Biochemist: A lone phenylalanine marks one end of this binding site, a long helical face on the SlyX homolog from Gammaproteobacteria.

The target sequence is: MTESDRIADLESRIAFQEDTLDKLNDVVSRQELEIERLTQMIRIINSQLRQLDPGNGGEQGDETPPHY

The starting minibinder, 89 residues long, is: MSKKKKKKLIKKMKKLLKELRELIKEMRRIQKRAVKNVIRKIKKEAKDGNMDPDEVEEEIDYAKDASKRIQRKIMRLIREILKLFRKLQ

Computed backbone of the complex, before any changes:
Amino acid sequence: MTESDRIADLESRIAFQEDTLDKLNDVVSRQELEIERLTQMIRIINSQLRQLDPGNGGEQGDETPPHY
Amino acid sequence: MSKKKKKKLIKKMKKLLKELRELIKEMRRIQKRAVKNVIRKIKKEAKDGNMDPDEVEEEIDYAKDASKRIQRKIMRLIREILKLFRKLQ
Repeated sequence: MTESDRIADLESRIAFQEDTLDKLNDVVSRQELEIERLTQMIRIINSQLRQLDPGNGGEQGDETPPHY
Repeated sequence: MSKKKKKKLIKKMKKLLKELRELIKEMRRIQKRAVKNVIRKIKKEAKDGNMDPDEVEEEIDYAKDASKRIQRKIMRLIREILKLFRKLQ
């Protein structure tokens, strides 16, 4: 294999690695946006639920009522 | 609606919310695993010169599909919670 052939092989492998990283980055970036969107929806829901039951916001973990 | 029924609905909604948070964590785990696996394959290619592009694409596609399935479950649970909110009004 000539020096020129070896350089061409390395350049092809680097381009392949870069393309693979670009594909992964695109997938990760899109998933991060979706996870953030879902996380914000859950935070809004939790906030609304706390407004309906503020005395139970710090749930004791015991289902037995402490009152009566 | 009685106060007792209202409390039961709120408790059910809190349980669904905990499940939603766990599903978000699962999406994160799937993403982290896919990133780790693909980076490992790239490191092997750099060392040994052998990386099967089909294997890498399959890893990425599996993670995308698994994540989408979890997203659909999350949306179903969100719709259930919204139905329960309507019962409280």

How do they meet?

Structural biologist: Two binder helices lie along the target, covering a largely hydrophobic stripe from its Phe16 to its Leu52. Every structure here is predicted, and every shift in binding is calculated from those structures rather than measured.

Biochemist: What do the binder changes P53K and S67Q do?

Structural biologist: They are predicted to be neutral, so the starting design remains the running best. In the binder's second helix, Lys53 rests against target Phe16 as proline does. Gln67 reaches target Gln31, which serine only grazes, without evident gain.

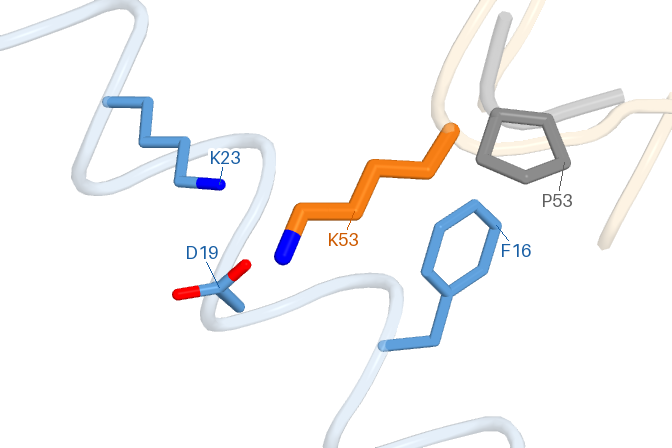
P53K near target Phe16, Asp19 and Lys23, with the old side chain gray, the new one orange and target residues blue. These views use one predicted model apiece and draw its polar contacts as dashes; the discussion ignores those that don't recur across predictions.

Biochemist: And P53K with R21E and E45A?

Structural biologist: That variant ranks lower and is dropped. Alanine gives up binder Glu45's salt bridge to target Arg13 and hydrogen bond to target Gln17. Binder position 21 stays marginal, and Lys53 still meets target Phe16. The lost polar contacts may contribute, but others form elsewhere, and no single change can be blamed.

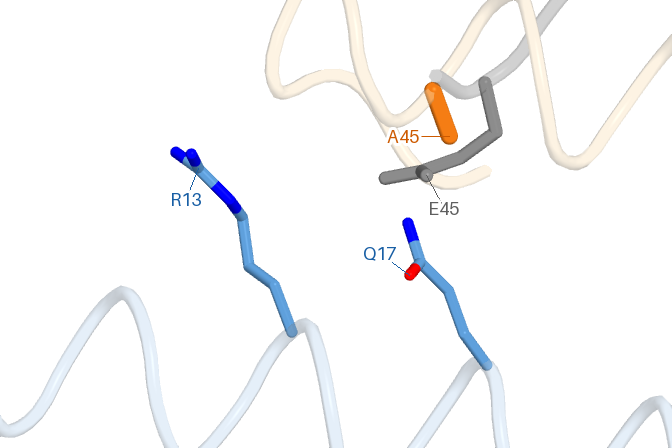
E45A beside target Arg13 and Gln17.

Biochemist: What about A63S with S67Q?

Structural biologist: Computed binding goes up, making this the running best. Both original side chains, in the second helix, hardly reach target Gln31. Now Ser63 hydrogen-bonds to it and Gln67 lies against it. A polar partner plausibly suits this amide amid hydrophobic neighbors. The earlier neutral result with S67Q points toward Ser63 or the pairing.

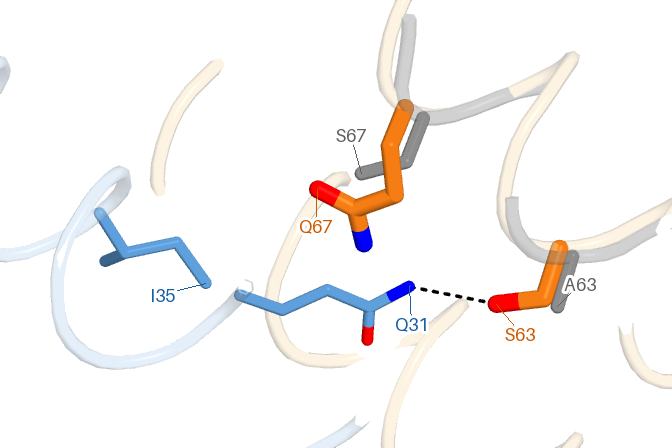
S67Q and A63S with target Gln31 and Ile35.

Biochemist: On that background, how do R28F, M51I and I81T fare?

Structural biologist: They are predicted to be deleterious and are left behind. Binder Phe28 loses arginine's salt bridge to target Glu32, keeps target Ile35 and meets prolines in the target's tail. Ile51, in the binder's loop, withdraws from target Phe16, and Thr81 from target Ile45. Any of these losses could matter.

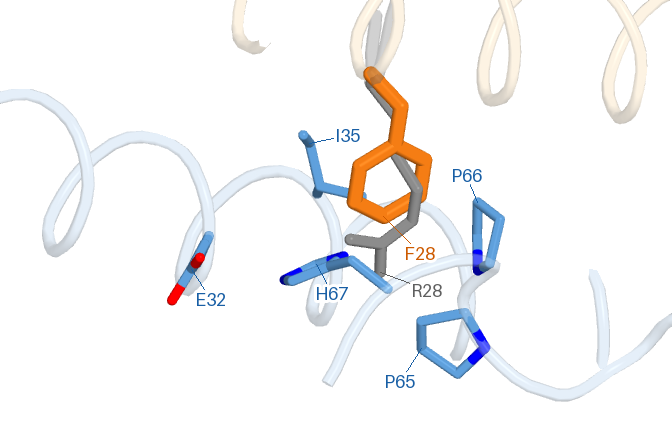
R28F among target Glu32, Ile35, Pro65, Pro66 and His67.

Biochemist: Suppose we combine K6R, R21E and P53K.

Structural biologist: The ranking holds level, and level variants are not carried forward. Binder Arg6 gains a hydrogen bond to the backbone of target Leu52, while binder Ile10 loses contact with that leucine. Glu21 remains peripheral, and Lys53 preserves the contact with target Phe16.

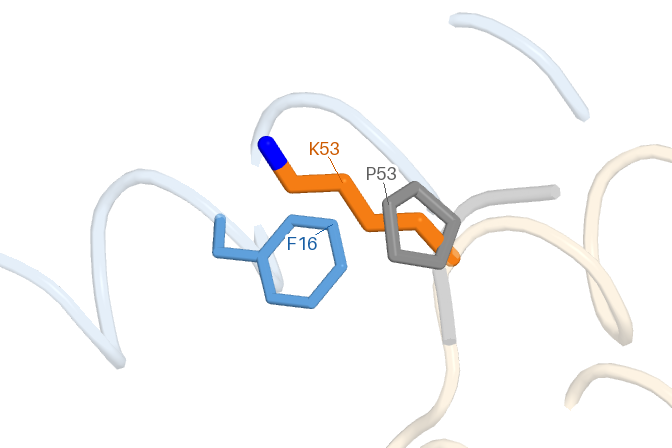
P53K beside target Phe16.

Biochemist: What happens with K14M, L17D and Q71K?

Structural biologist: Expected affinity is about the same. The binder loses Lys14's salt bridge to target Asp53 and gains one from Lys71 to target Glu34, though near the target's positive Arg37. Asp17 trades leucine's packing against target Ile45 for a hydrogen bond to target Asn46. These effects may cancel.

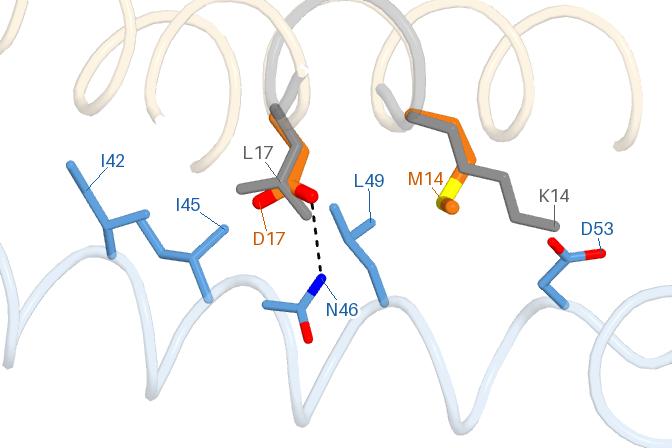
L17D and K14M with target Ile45, Asn46, Leu49 and Asp53.

Biochemist: And I42V with F85R?

Structural biologist: The pair is neutral by the score. Binder Val42 retains isoleucine's contacts with target Gln17, Thr20 and Leu21. Arg85 replaces the ring's packing against target Gln48, Leu49 and Leu52 with a hydrogen bond to that glutamine, which may compensate.

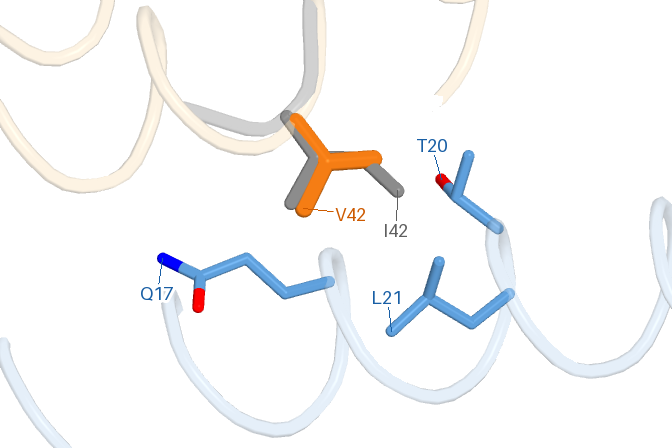
I42V against target Gln17, Thr20 and Leu21.

Biochemist: How about R21K and Q31P in the first helix?

Structural biologist: Computed binding hardly moves. Binder Lys21 is as marginal as arginine. Pro31 exchanges glutamine's hydrogen bonds for packing against target Val28, Gln31 and Ile35. Proline usually strains a helix, but new hydrogen bonds elsewhere in the interface may offset that.

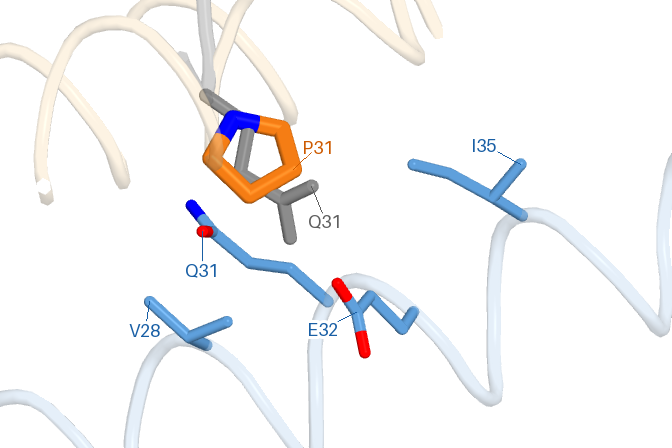
Q31P near target Val28, Gln31, Glu32 and Ile35.

Biochemist: What comes of V35M and V38L?

Structural biologist: They are expected to reduce affinity, so both binder valines stay. Each valine touches target Leu24. Leu38 still does, but Met35 shifts to target Val28, and hydrogen bonds to target Gln17 and Gln31 disappear. The added bulk may disturb how the helices seat together.

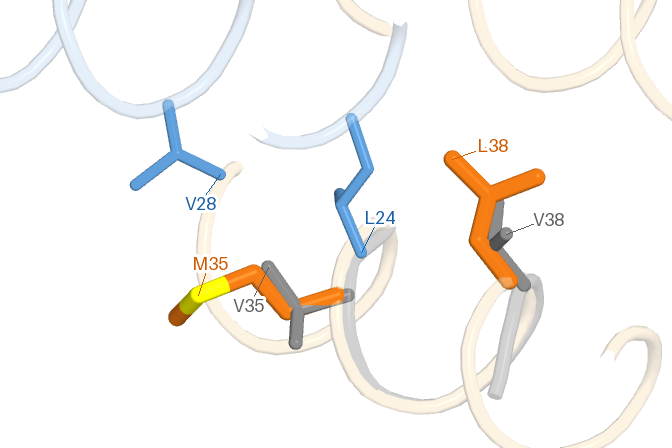
V35M and V38L with target Leu24 and Val28, the old binder overlaid on the new pose.

Biochemist: What about L17I, Q31T and A34L?

Structural biologist: This variant is superior by the score and becomes the running best. Binder Ile17 adds target Leu49 to leucine's contacts with target Ile45 and Asn46. Thr31 keeps a hydrogen bond to target Gln31 while nestling against target Val28. Leu34 reaches target Leu24, where alanine makes no steady contact. Fuller hydrophobic coverage is a reasonable explanation, though the credit cannot be divided. The gain comes despite losing the salt bridge to target Glu32.

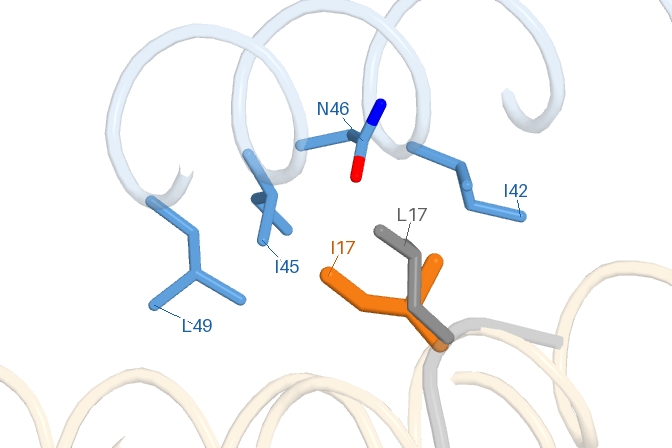
L17I among target Ile42, Ile45, Asn46 and Leu49.

Biochemist: From there, what do R28S, I39A and K64E do?

Structural biologist: They are predicted to be neutral. Shortening binder residues 28 and 39 sacrifices packing against target Ile35 and Leu24, respectively. Glu64 keeps lysine's contact with target Val27 and adds a salt bridge to target Arg30 and a hydrogen bond to target Gln31, perhaps repaying the loss.

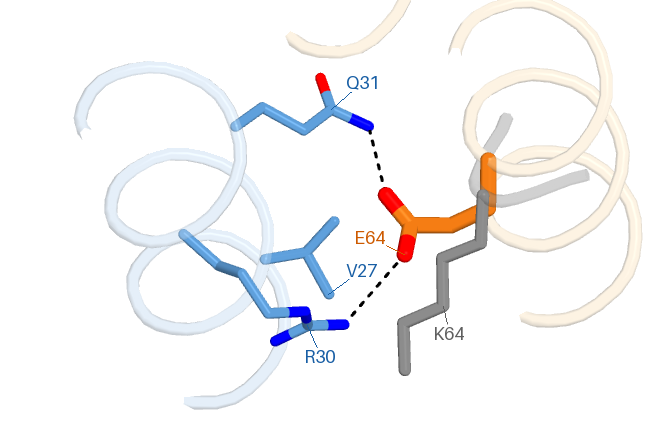
K64E beside target Val27, Arg30 and Gln31.

Biochemist: And K12E, L20V and E45A?

Structural biologist: That ranks alongside the running best. Binder position 12 stays off the interface, and Val20 meets target Ile42 as leucine does. Ala45 again forfeits the salt bridge to target Arg13, so that bridge appears dispensable in this setting.

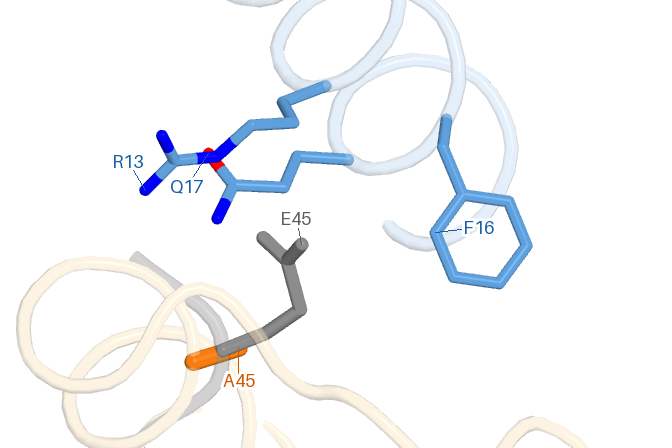
E45A with target Arg13, Phe16 and Gln17.

Biochemist: How do K32R and I60F compare?

Structural biologist: Predicted affinity is essentially unchanged. Neither residue at binder position 32 engages the target. Phe60 extends isoleucine's contact with target Val27 to target Lys23 and Leu24, but some packing elsewhere is lost, so the ring may merely redistribute contact.

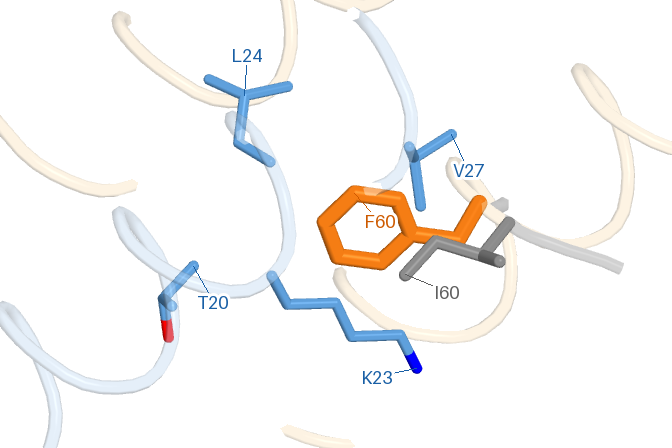
I60F near target Thr20, Lys23, Leu24 and Val27.

Biochemist: What of K41V with D48E?

Structural biologist: The score cannot separate it from the running best. Binder position 41 has no lasting target contact either way, and Glu48 loses only aspartate's glancing touch on target Arg13. Both positions seem peripheral.

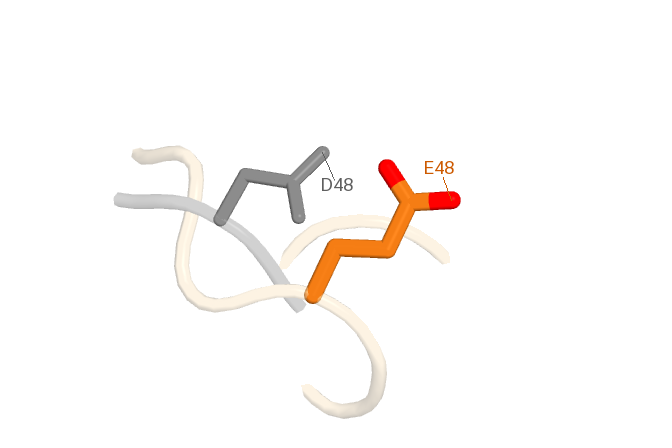
D48E, with no target residue close enough to be drawn.

Biochemist: Consider I10L, K14A and E45M.

Structural biologist: Computed binding stays level. Binder Leu10 keeps target Leu49 and swaps target Asp53 for Leu52. Ala14 and Met45 lose the salt bridges to target Asp53 and Arg13, although methionine still covers target Phe16. Neither charge pair at the ends of the site looks essential.

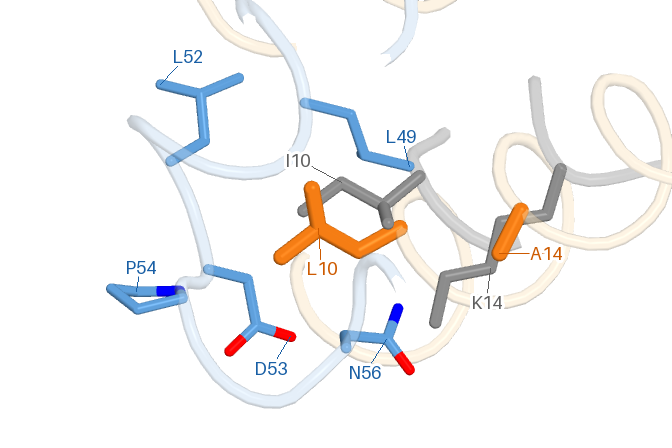
I10L and K14A with target Leu49, Leu52 and Asp53.

Biochemist: What do L20R and F85W give?

Structural biologist: Computed binding drops sharply, and the variant is discarded. Binder Arg20 still touches target Ile42, but puts a charge where leucine and valine offer hydrocarbon. Trp85 retains target Gln48 and Leu52 but loses Leu49, and binder Gln67 loses its hydrogen bond to target Gln31. Since position 85 tolerates arginine in another variant, I suspect charge burial at 20, though tryptophan's bulk could also hurt.

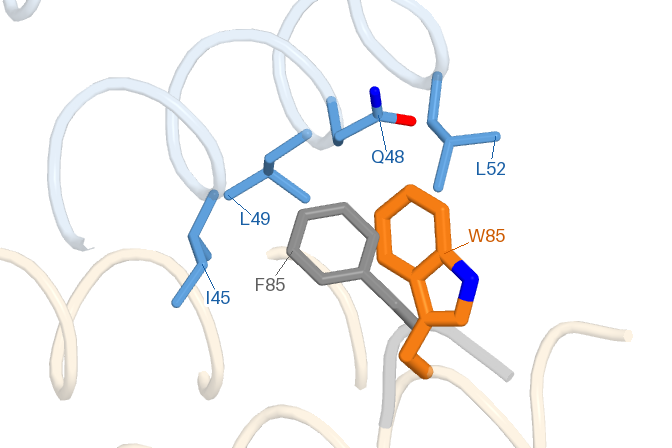
F85W against target Ile45, Gln48, Leu49 and Leu52.

Biochemist: And E45L with S63V?

Structural biologist: That pair ranks far lower and is not kept. Binder Leu45 holds target Phe16 and Gln17 but loses Arg13. Val63 cannot make serine's hydrogen bond to target Gln31, and packing shifts around binder Ile17 and Ile24. Neutral variants with alanine or methionine at 45 make S63V the likelier cause, although it is not isolated.

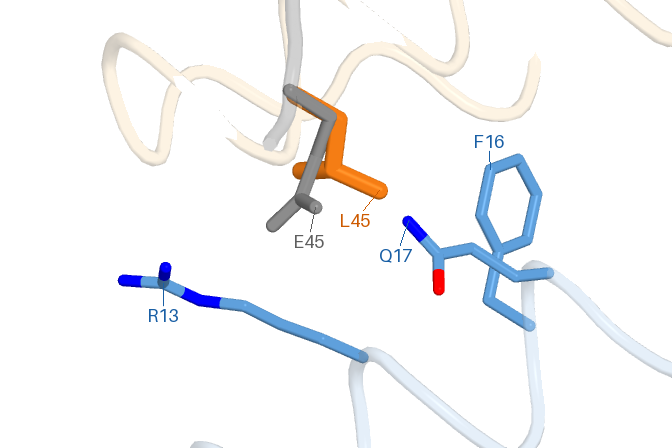
E45L with target Arg13, Phe16 and Gln17, the old binder overlaid on the new pose.

Biochemist: How about D54A and F85L?

Structural biologist: They are predicted to be neutral. Binder position 54 has no steady target contact before or after. Leu85 only skims the target patch that phenylalanine covers, and binder Ile17 loses packing too. The contacts do not explain why this costs so little.

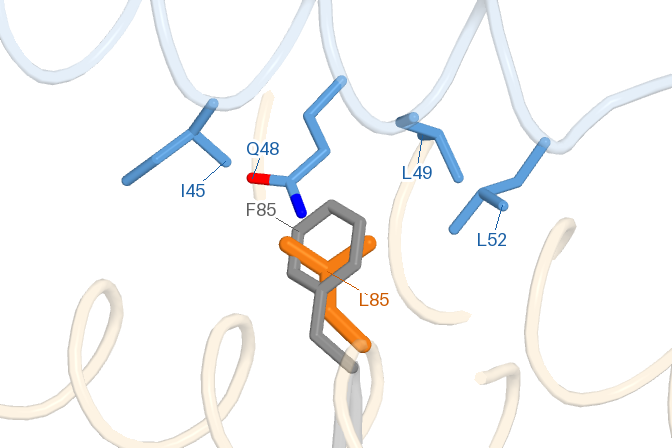
F85L near target Ile45, Gln48, Leu49 and Leu52.

Biochemist: Which design comes out best overall?

Structural biologist: The one carrying A63S and S67Q together with L17I, Q31T and A34L. It ranks higher than the start, and its interface is predicted with confidence.

Its sequence is: MSKKKKKKLIKKMKKLIKELRELIKEMRRITKRLVKNVIRKIKKEAKDGNMDPDEVEEEIDYSKDAQKRIQRKIMRLIREILKLFRKLQ

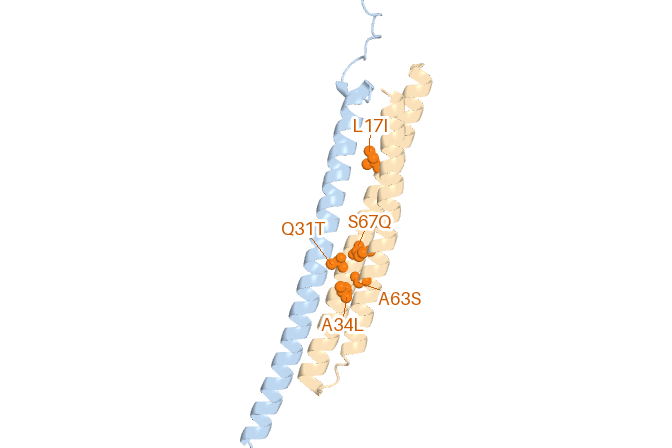
The whole final complex, with the target pale blue, the binder pale orange and side chains that differ from the start as orange spheres.

Biochemist: So what does this target want from a binder?

Structural biologist: The predictions favor moderately sized aliphatic side chains along the hydrophobic stripe. Binder Ile17, Leu20, Ile24 and Met27 cover the stretch from target Ile35 to Leu49, supported by binder Ile74, Ile78 and Ile81. Binder Leu34, Val35, Val38 and Ile39 cover target Leu24 and Val28. Between those patches, the predictions favor hydrogen-bonding partners for target Gln31, supplied by binder Thr31, Ser63 and Gln67.

The ends look more forgiving: the salt bridges from binder positions 14 and 45, and the ring at 85, can each disappear in neutral variants. Because the changes come in groups, the warnings are inferences, but the predictions favor avoiding a large charged residue at binder position 20, extra bulk at 35 and 38 together, and a hydrophobic replacement for the small hydroxyl-bearing side chain at 63.